Nanobody variants against ribosomal protein bL21c

The target is the large ribosomal subunit protein bL21c from Guillardia theta: MKYAIIEASGKQFWVEPGRFYDFNSLNVEPGDKIALTRVLLINDNGNITVGKPCLDNVKVEATVLGHLRGQKVTVYKMQPKKKTRKKQGHRTNLTRLLIDNIIN

The starting nanobody, numbered sequentially along its chain, is: QVQLQESGGGLVQPGGSLRLSCAASGFTSDDLAMSWVRQAPGEGREWVSVIMIVDGKTTYADSVKGRFTIARDNVKNTLYLLMDSLKSDDTAVYYCARIDLYSIDGWGSWGQGTQVTVSS

The predicted pose of the binder on its target:
């Protein structure tokens, strides 16, 4: 079993080859091949290597599958002089990546 | 609901060739990719190849690059994996997978699999 823990946009992902994951929007096109280089940990069939904080010689290759909008999040604003709530909806733009390989 | 049916597996000798097929139904503009994934006895899943629905770009795992070809027939909604120069390490159950905008499982939707056995 081979997996890595990577960091992107302040989030950590436990990734393995063949799975897709949704990341904060990236300026890439579907079909592009990219590398994720902030790798915190790798397990290569039981051989675990931990970064300090990142492993410099490890990268995670991924294929861009597409872009999507995340789950709608409702935000309430409280106005100090009035007891009213202003409802605002936010959606996070996401990029779906298929993890191709973990190169160490 | 999407249904995926793999076929074309079998027993071959090292150096041989096979063509796997995956019959699929119901592709829409929300579909992103189709892939092949394999699992050998006692091992985890290994991604093999992916084809993008929108533009047909293909990507292969290093272990199969130059030996396997993924292809899709858009008219028949059939995914193929052409396997050449087969090795004993290629012995596994091969699954086709479909990934769309609404897939929540990180592996997509899977078929039942077809067994490929490479032995002398």
């Amino acid at each position: 079993m081979k997996y890595a823990i990577i960091e992107a946009s302040g989030k950590q992902f436990w990734v393995e080859p063949g799975r897709f994951y949704d990341f904060n929007s990236l300026n890439v096109e579907p079909g592009d091949k990219i590398a994720l280089t902030r790798v915190l940990l790798i397990n290569d069939n039981g051989n675990i290597t931990v970064g300090k904080p990142c492993l410099d010689n490890v990268k995670v290759e991924a294929t861009v599958l597409g872009h999507l909008r995340g789950q709608k999040v409702t935000v309430y604003k409280m106005q100090p002089k009035k007891k009213t709530r202003k409802k605002q909806g936010h959606r996070t733009n996401l990029t779906r990546l298929l993890i191709d390989n973990i190169i160490n | 609901q999407v249904q995926l049916q793999e076929s074309g597996g079998g027993l071959v000798q090292p150096g041989g060739s096979l063509r796997l097929s995956c019959a699929a139904s119901g592709f829409t503009s929300d579909d992103l990719a189709m892939s092949w994934v394999r699992q050998a006895p006692g091992e985890g899943r290994e991604w093999v190849s992916v084809i993008m629905i929108v533009d047909g770009k293909t990507t292969y795992a290093d272990s199969v690059k130059g030996r396997f070809t993924i292809a899709r027939d858009n008219v028949k909604n059939t995914l193929y994996l052409l396997m050449d120069s087969l090795k004993s390490d290629d012995t596994a159950v091969y699954y086709c997978a479909r990934i769309d905008l609404y897939s929540i499982d990180g592996w997509g939707s899977w078929g039942q699999g077809t067994q490929v056995t490479v032995s002398s």

All structures and binding effects described here are computed rather than measured.

In round 1, grafting M52I+G106I onto the starting design improves its predicted grip on the target. In the binder's CDR2 loop, M52 lies against target P30, G31 and L65, and the shorter isoleucine keeps P30 and L65. In CDR3, G106 shares a backbone hydrogen bond with target F20, whereas I106 only grazes G18 and F20. Elsewhere, binder V54 meets target P30, binder T58 and T59 gain hydrogen bonds to target K33 and D100 respectively, and binder K65 no longer sits near the like-charged target K33. These gains may outweigh some packing lost by binder S103 and W107, but neither swap can be credited alone. This variant becomes the parent, the best design so far, on which further swaps are made.

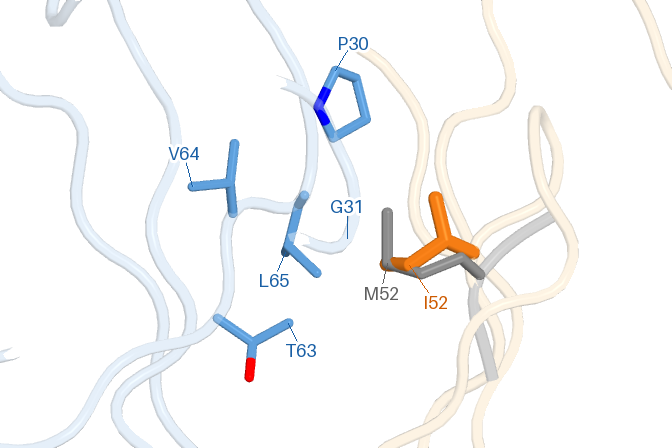
M52I near target P30, G31 and L65, with the old side chain gray, the new one orange and target residues blue. These views use one predicted model apiece and draw its polar contacts as dashes; the text goes by what most predictions agree on, which may be fewer bonds.

In round 2, the predicted affinity conferred by L32R+D100T+D105N trails that of the parent by a wide margin. In the parent, L32 of CDR1 brushes target L65, G66 and R96, while in CDR3 binder D100 makes a backbone hydrogen bond to target R96 and D105 skims target R19 and F20. The variant cannot be placed reliably, so its contacts are unknown. Adding a positive charge and removing two negative ones near target arginines may be unfavorable.

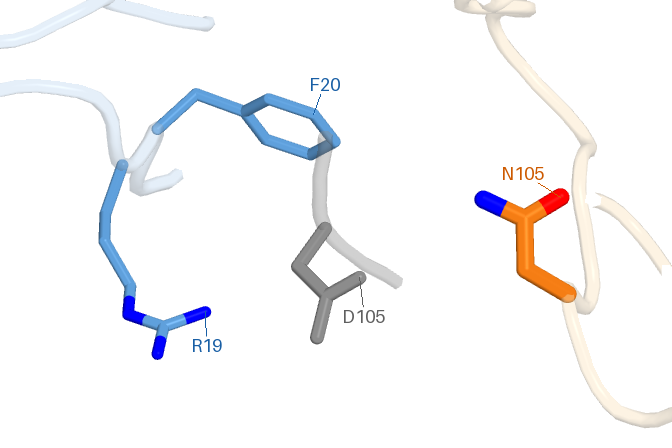
D105N beside target R19 and F20.

Swapped into the parent in round 3, I99N severely impairs predicted binding. I99, in CDR3, rests against the ring of target F20. Asparagine is similar in size but polar, and it yields no dependable model of the complex. The likely lesson is that this spot needs a hydrophobic side chain.

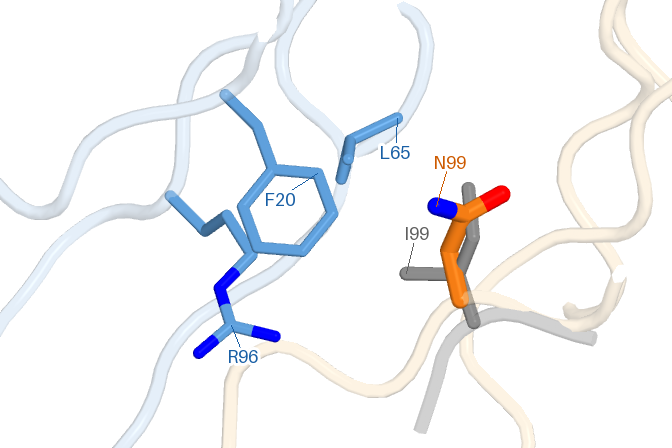
I99N among target F20, L65 and R96.

Following A33T+I52M+I104M in round 4, the modelled complex is far less stable. Binder A33 in CDR1 and I104 in CDR3 lightly touch target L65 and F20 respectively, while I52 sits against target P30 and L65. The variant's position is uncertain, and the return of methionine at 52 cannot be separated from the other swaps. The parent stays.

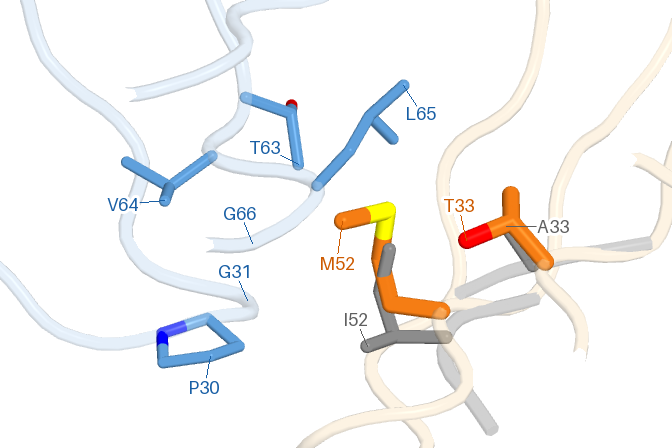
I52M+A33T with target P30, G31 and L65.

In round 5, grafting L32F+I99L+D105L onto the parent greatly loosens its computed grip. Binder L32 and D105 make only glancing contacts, and I99L reshapes the side chain that meets target F20. All three new residues are hydrophobic, yet no convincing bound arrangement emerges, so extra nonpolar surface does not seem sufficient in itself.

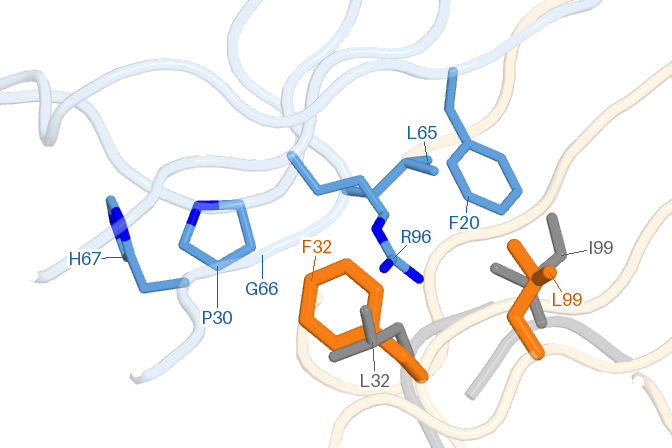
L32F+I99L near target F20, L65, G66 and R96.

In round 6, the affinity conferred by D100I is predicted to fall far below the parent's. Binder D100 bonds to target R96 through its backbone, which isoleucine could in principle also do, so that contact does not explain the loss. With no trustworthy structure for the variant, one can only suggest that a nonpolar side chain branching right beside the backbone disturbs the shape of CDR3.

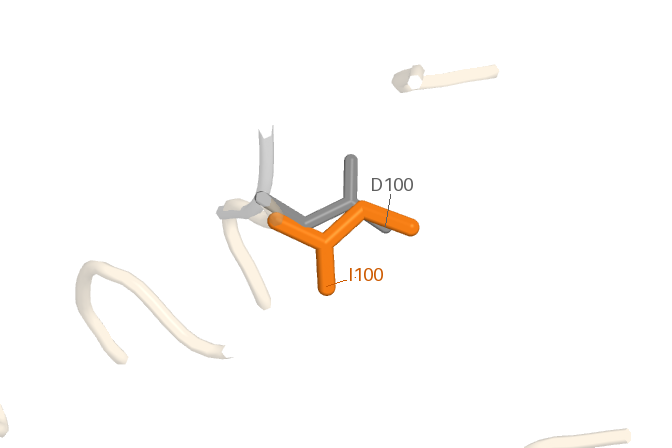
D100I in the binder, with no target residue close enough to be drawn.

Introduced alone in round 7, D105L sharply impairs modelled binding. Binder D105 only skims target R19 and F20, yet the leucine variant finds no well-defined position on the target. The aspartate may offer a helpful negative charge near R19 or support the conformation of its own loop. A light contact does not mean that a residue is free to change.

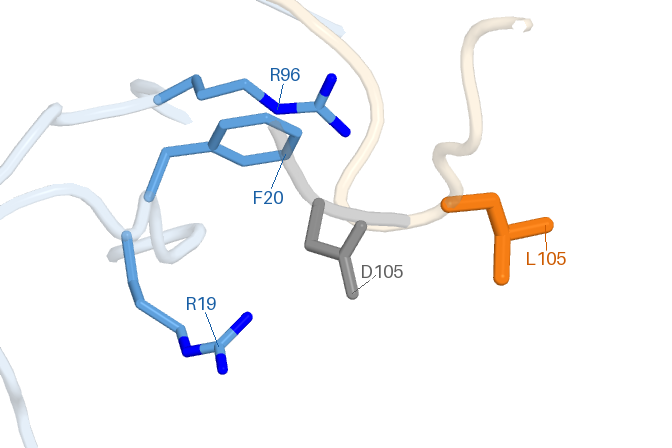
D105L with target R19, F20 and R96.

Following I104T in round 8, the complex is predicted to be more stable. Both isoleucine and threonine at this CDR3 position just graze target F20, so the contacts do not account for the gain. A smaller, more polar residue may simply suit a site that does little packing against the target. I104T is carried into the parent.

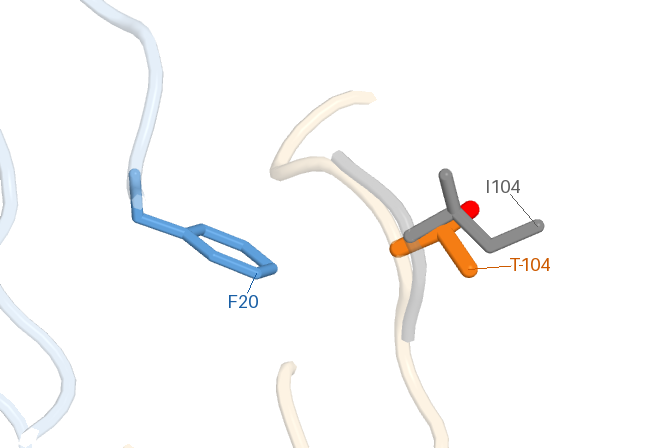
I104T beside target F20.

In round 9, grafting I52V+D55N+L101I onto the parent tightens its predicted grip. Binder V52 keeps its contact with target P30 but gives up L65. Where D55 only brushes target P30 and G31, N55 forms a hydrogen bond to the P30 backbone, plausibly because an amide can donate a hydrogen bond and a carboxylate cannot. In CDR3, I101 retains the leucine's contact with target L68 and adds a backbone hydrogen bond to target R96, while W107 settles against target R19. All three swaps enter the parent, their separate contributions unknown.

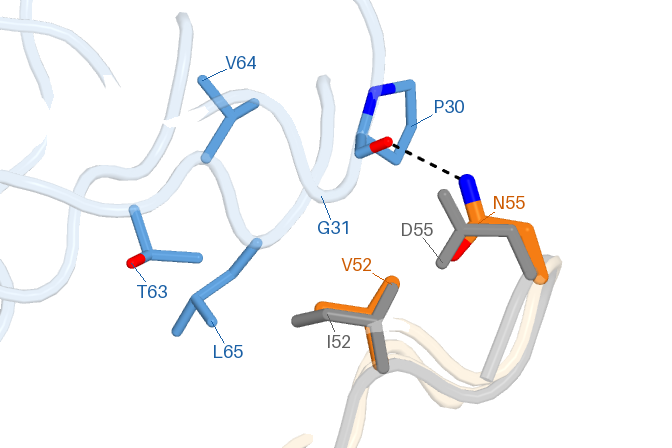
I52V+D55N near target P30, G31 and L65.

In round 10, the computed affinity conferred by A33L+T58D+I99Q lags far behind the parent's. The swaps enlarge a small residue next to target L65, put a charge on one whose backbone bonds to target K33, and replace the isoleucine lying against target F20 and L65 with an amide. The new contacts cannot be assigned. I99Q echoes I99N, although any of the three could contribute.

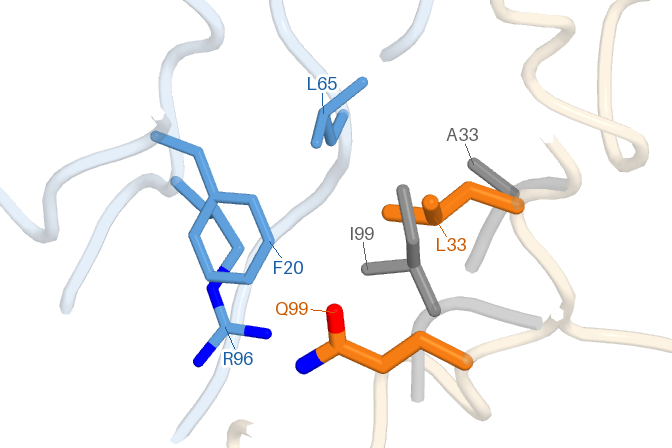
I99Q+A33L with target F20, L65 and R96.

Swapped into the parent in round 11, D31V+T59Y strongly impairs predicted binding. Binder D31, in CDR1, has no lasting contact with the target, whereas T59 in CDR2 leans on target T63 and hydrogen-bonds to target D100. Tyrosine also has a hydroxyl, but carries it at the end of a bulky ring. That makes T59Y the likelier cause, though the swaps come together and the variant has no reliable placement.

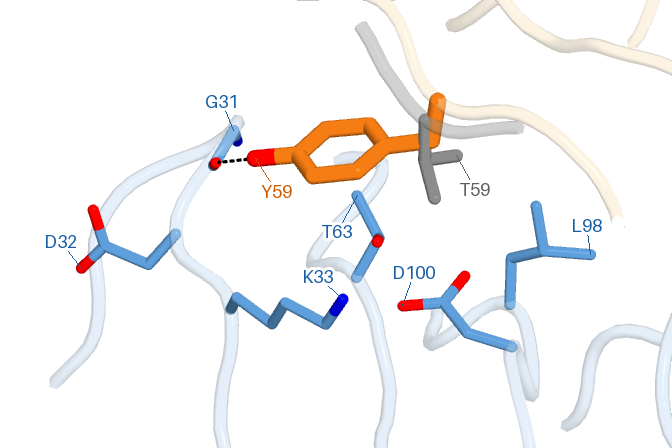
T59Y near target K33, T63, L98 and D100.

Following T59L in round 12, the computed complex is much less stable. Leucine still meets target T63 but has no hydroxyl to offer target D100. Binder T58 also loses its backbone bond to target K33, binder K65 comes close to that same lysine, and binder W107 parts from target R19. The threonine's hydrogen bond therefore seems to help hold the neighboring contacts in place.

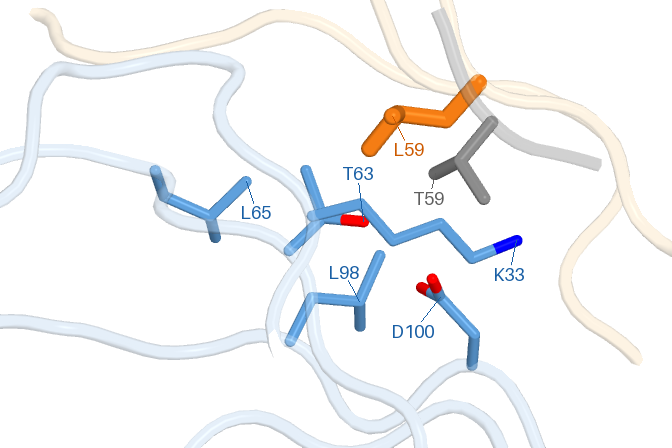
T59L among target K33, T63, L98 and D100.

In round 13, grafting L32Y+I101Y onto the parent loosens its modelled grip. Binder Y32 turns a glancing contact into packing against target G66 and L68, with a hydrogen bond to the H67 backbone. Binder Y101 keeps target L68 and bonds to the R69 backbone, but the backbone bonds from binder positions 101 and 103 to target R96 disappear, as does the contact between binder W107 and target R19. The new contacts apparently do not repay those losses, and the parent is kept.

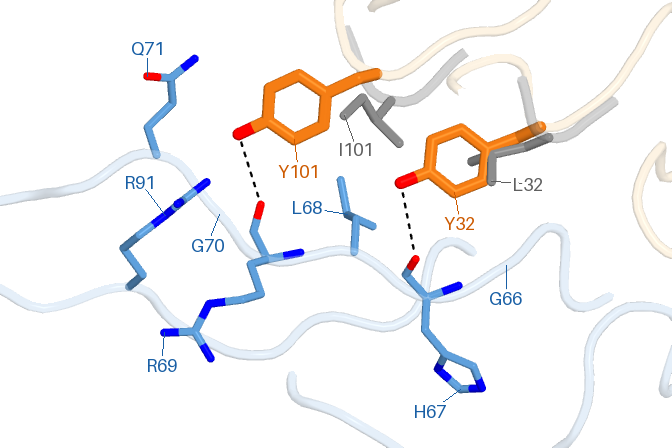
L32Y+I101Y along target G66, H67, L68 and R69.

In round 14, the expected affinity conferred by V50S+K57R+W107Y roughly equals that of the parent. In CDR2, S50 largely gives up the valine's hold on target L98, while R57 trades the lysine's packing against target G31 for a hydrogen bond to its backbone and reaches K33 and T63. In CDR3, Y107 keeps target R19 but not G18. Among other shifts, framework W47 leaves target L98 and D100 for P17, and binder N55 loses its bond to target P30. Gains and losses may cancel, and the swaps are not kept.

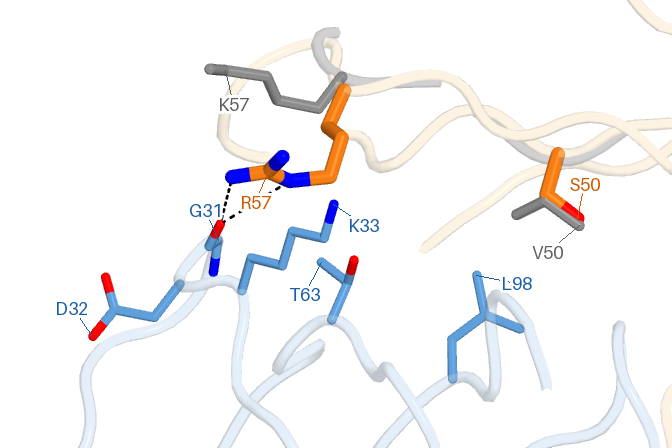
K57R+V50S with target G31, K33, T63 and L98.

Swapped into the parent in round 15, D100Q leaves predicted binding about the same. Glutamine preserves the backbone bond to target R96, although binder W107 loses its packing against target R19. Set beside D100I, this suggests that binder position 100 needs no negative charge but prefers a polar side chain without a branch next to the backbone. The parent retains aspartate.

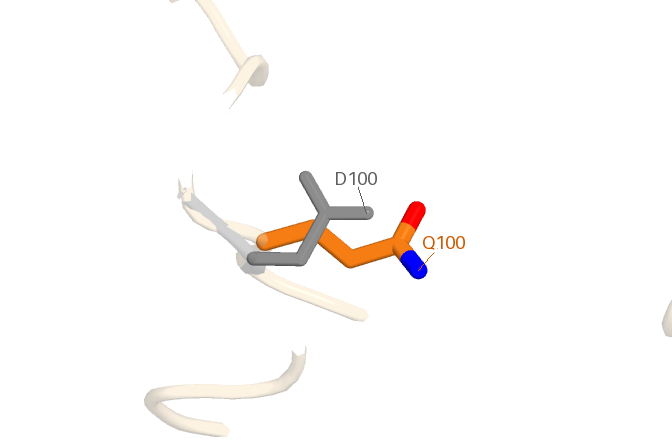
D100Q in the binder, with no target residue near enough to appear.

Following T59I in round 16, the modelled complex is less stable. Isoleucine touches target T63, L98 and D100, but lacks the threonine's hydrogen bond to D100. Binder T58 again loses its bond to target K33, and binder I106 loses packing against target G18. The penalty is milder than with leucine, perhaps because isoleucine branches as threonine does and recovers some packing.

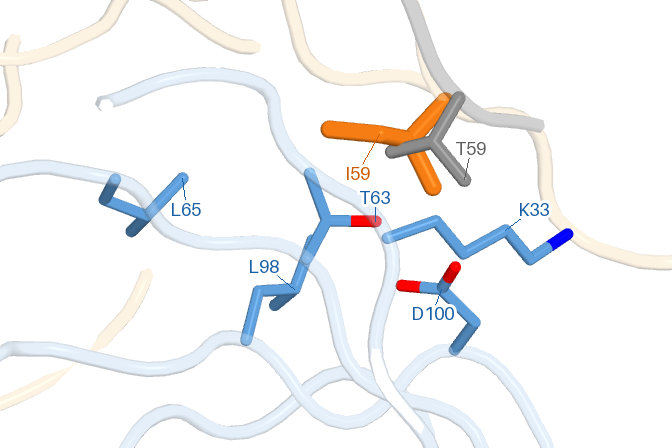
T59I beside target K33, T63, L98 and D100.

In round 17, grafting V50L+I101R onto the parent leaves its predicted grip essentially unchanged. The longer binder L50 reaches target L65 as well as L98. R101 only skims target L68 and R96, giving up the isoleucine's packing and backbone bond. Framework D62 also loses its hydrogen bond to target N101, and binder I106 its packing against target G18. One swap may offset the other, but neither is tested alone or carried forward.

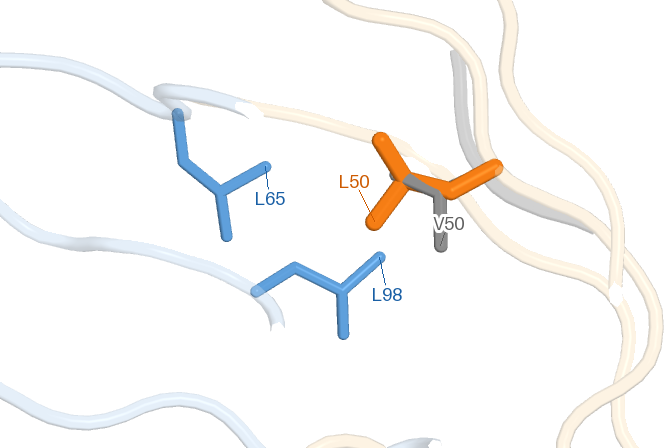
V50L next to target L65 and L98.

In round 18, the predicted affinity conferred by A33V+T59V falls far short of the parent's. Valine at binder position 59 has nearly the shape of threonine without the hydroxyl that bonds to target D100, and at 33 it adds bulk beside target L65. The result fits a need for that hydroxyl, but with no dependable structure, crowding at 33 remains possible too.

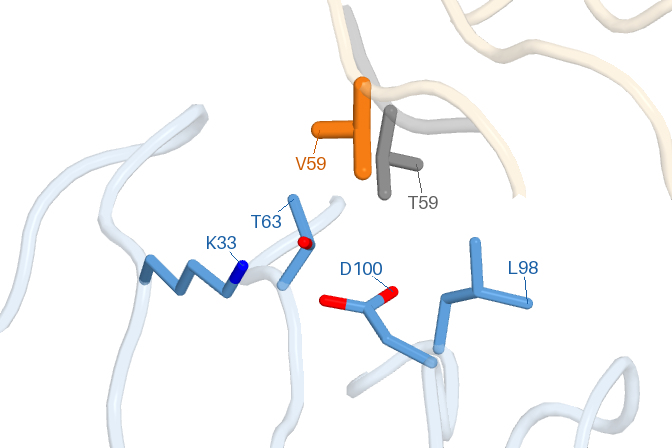
T59V with target K33, T63, L98 and D100.

Swapped into the parent in round 19, T59Y+I99R greatly impairs computed binding. A large ring replaces the threonine that bonds to target D100, and a long, charged side chain replaces the isoleucine against target F20 and L65. How the variant would sit is unclear, and either change could plausibly explain the loss. Neither is kept.

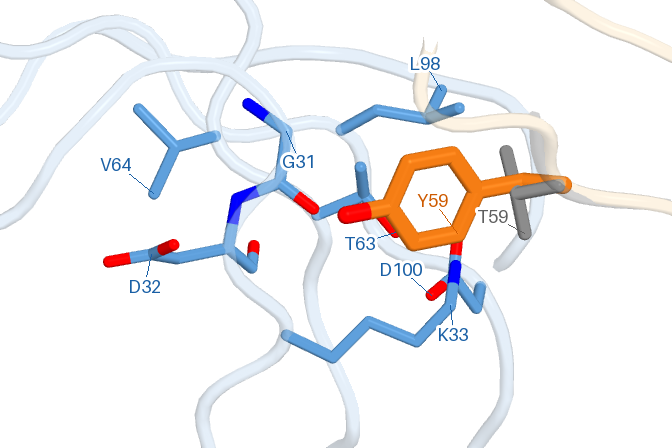
T59Y among target K33, T63, L98 and D100.

The best design overall is the parent made in round 9. It differs from the start by M52V+D55N+L101I+I104T+G106I, has a confidently modelled interface, and is predicted to bind far better.

Its sequence is: QVQLQESGGGLVQPGGSLRLSCAASGFTSDDLAMSWVRQAPGEGREWVSVIVIVNGKTTYADSVKGRFTIARDNVKNTLYLLMDSLKSDDTAVYYCARIDIYSTDIWGSWGQGTQVTVSS

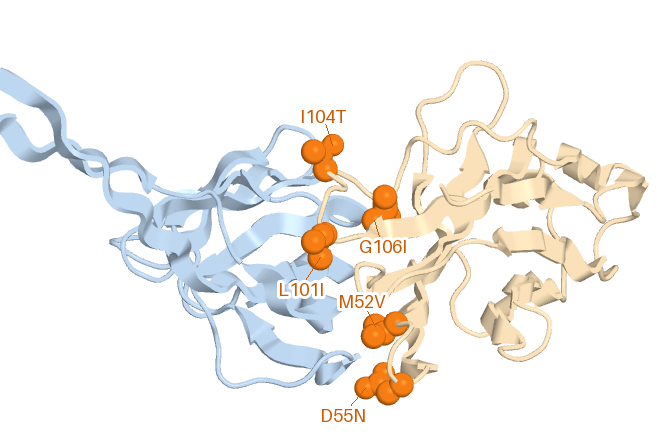
The whole final complex, with the target pale blue, the binder pale orange and the side chains that differ from the start as orange spheres.

The predictions favor a binder that covers the nonpolar strand residues F20, L65 and L98 of the target and surrounds them with hydrogen bonds. The clearest side-chain preferences in the binder are isoleucine at 99, against target F20 and L65, and threonine at 59, compact and able to bond to target D100. In CDR3, the backbones of binder residues 100, 101 and 103 engage target R96. Aspartate or glutamine serves at 100, threonine is preferred to isoleucine at 104, and aspartate to leucine at 105.

Other binder positions are supported by the modelled contacts and, at most, by grouped swaps. W47 and V50 cover target L98, V52 and V54 meet target P30 while N55 bonds to its backbone, I101 lies against target L68, and I106 and W107 cover the target stretch from G18 to F20. The predictions argue against polar or charged residues at binder position 99, nonpolar or bulky replacements at 59, and hydrophobic ones at 100 or 105. Enlarging binder A33 is also suspect, though it is never tried alone. Added packing is not favored when it costs the hydrogen bonds to target R96 or D100.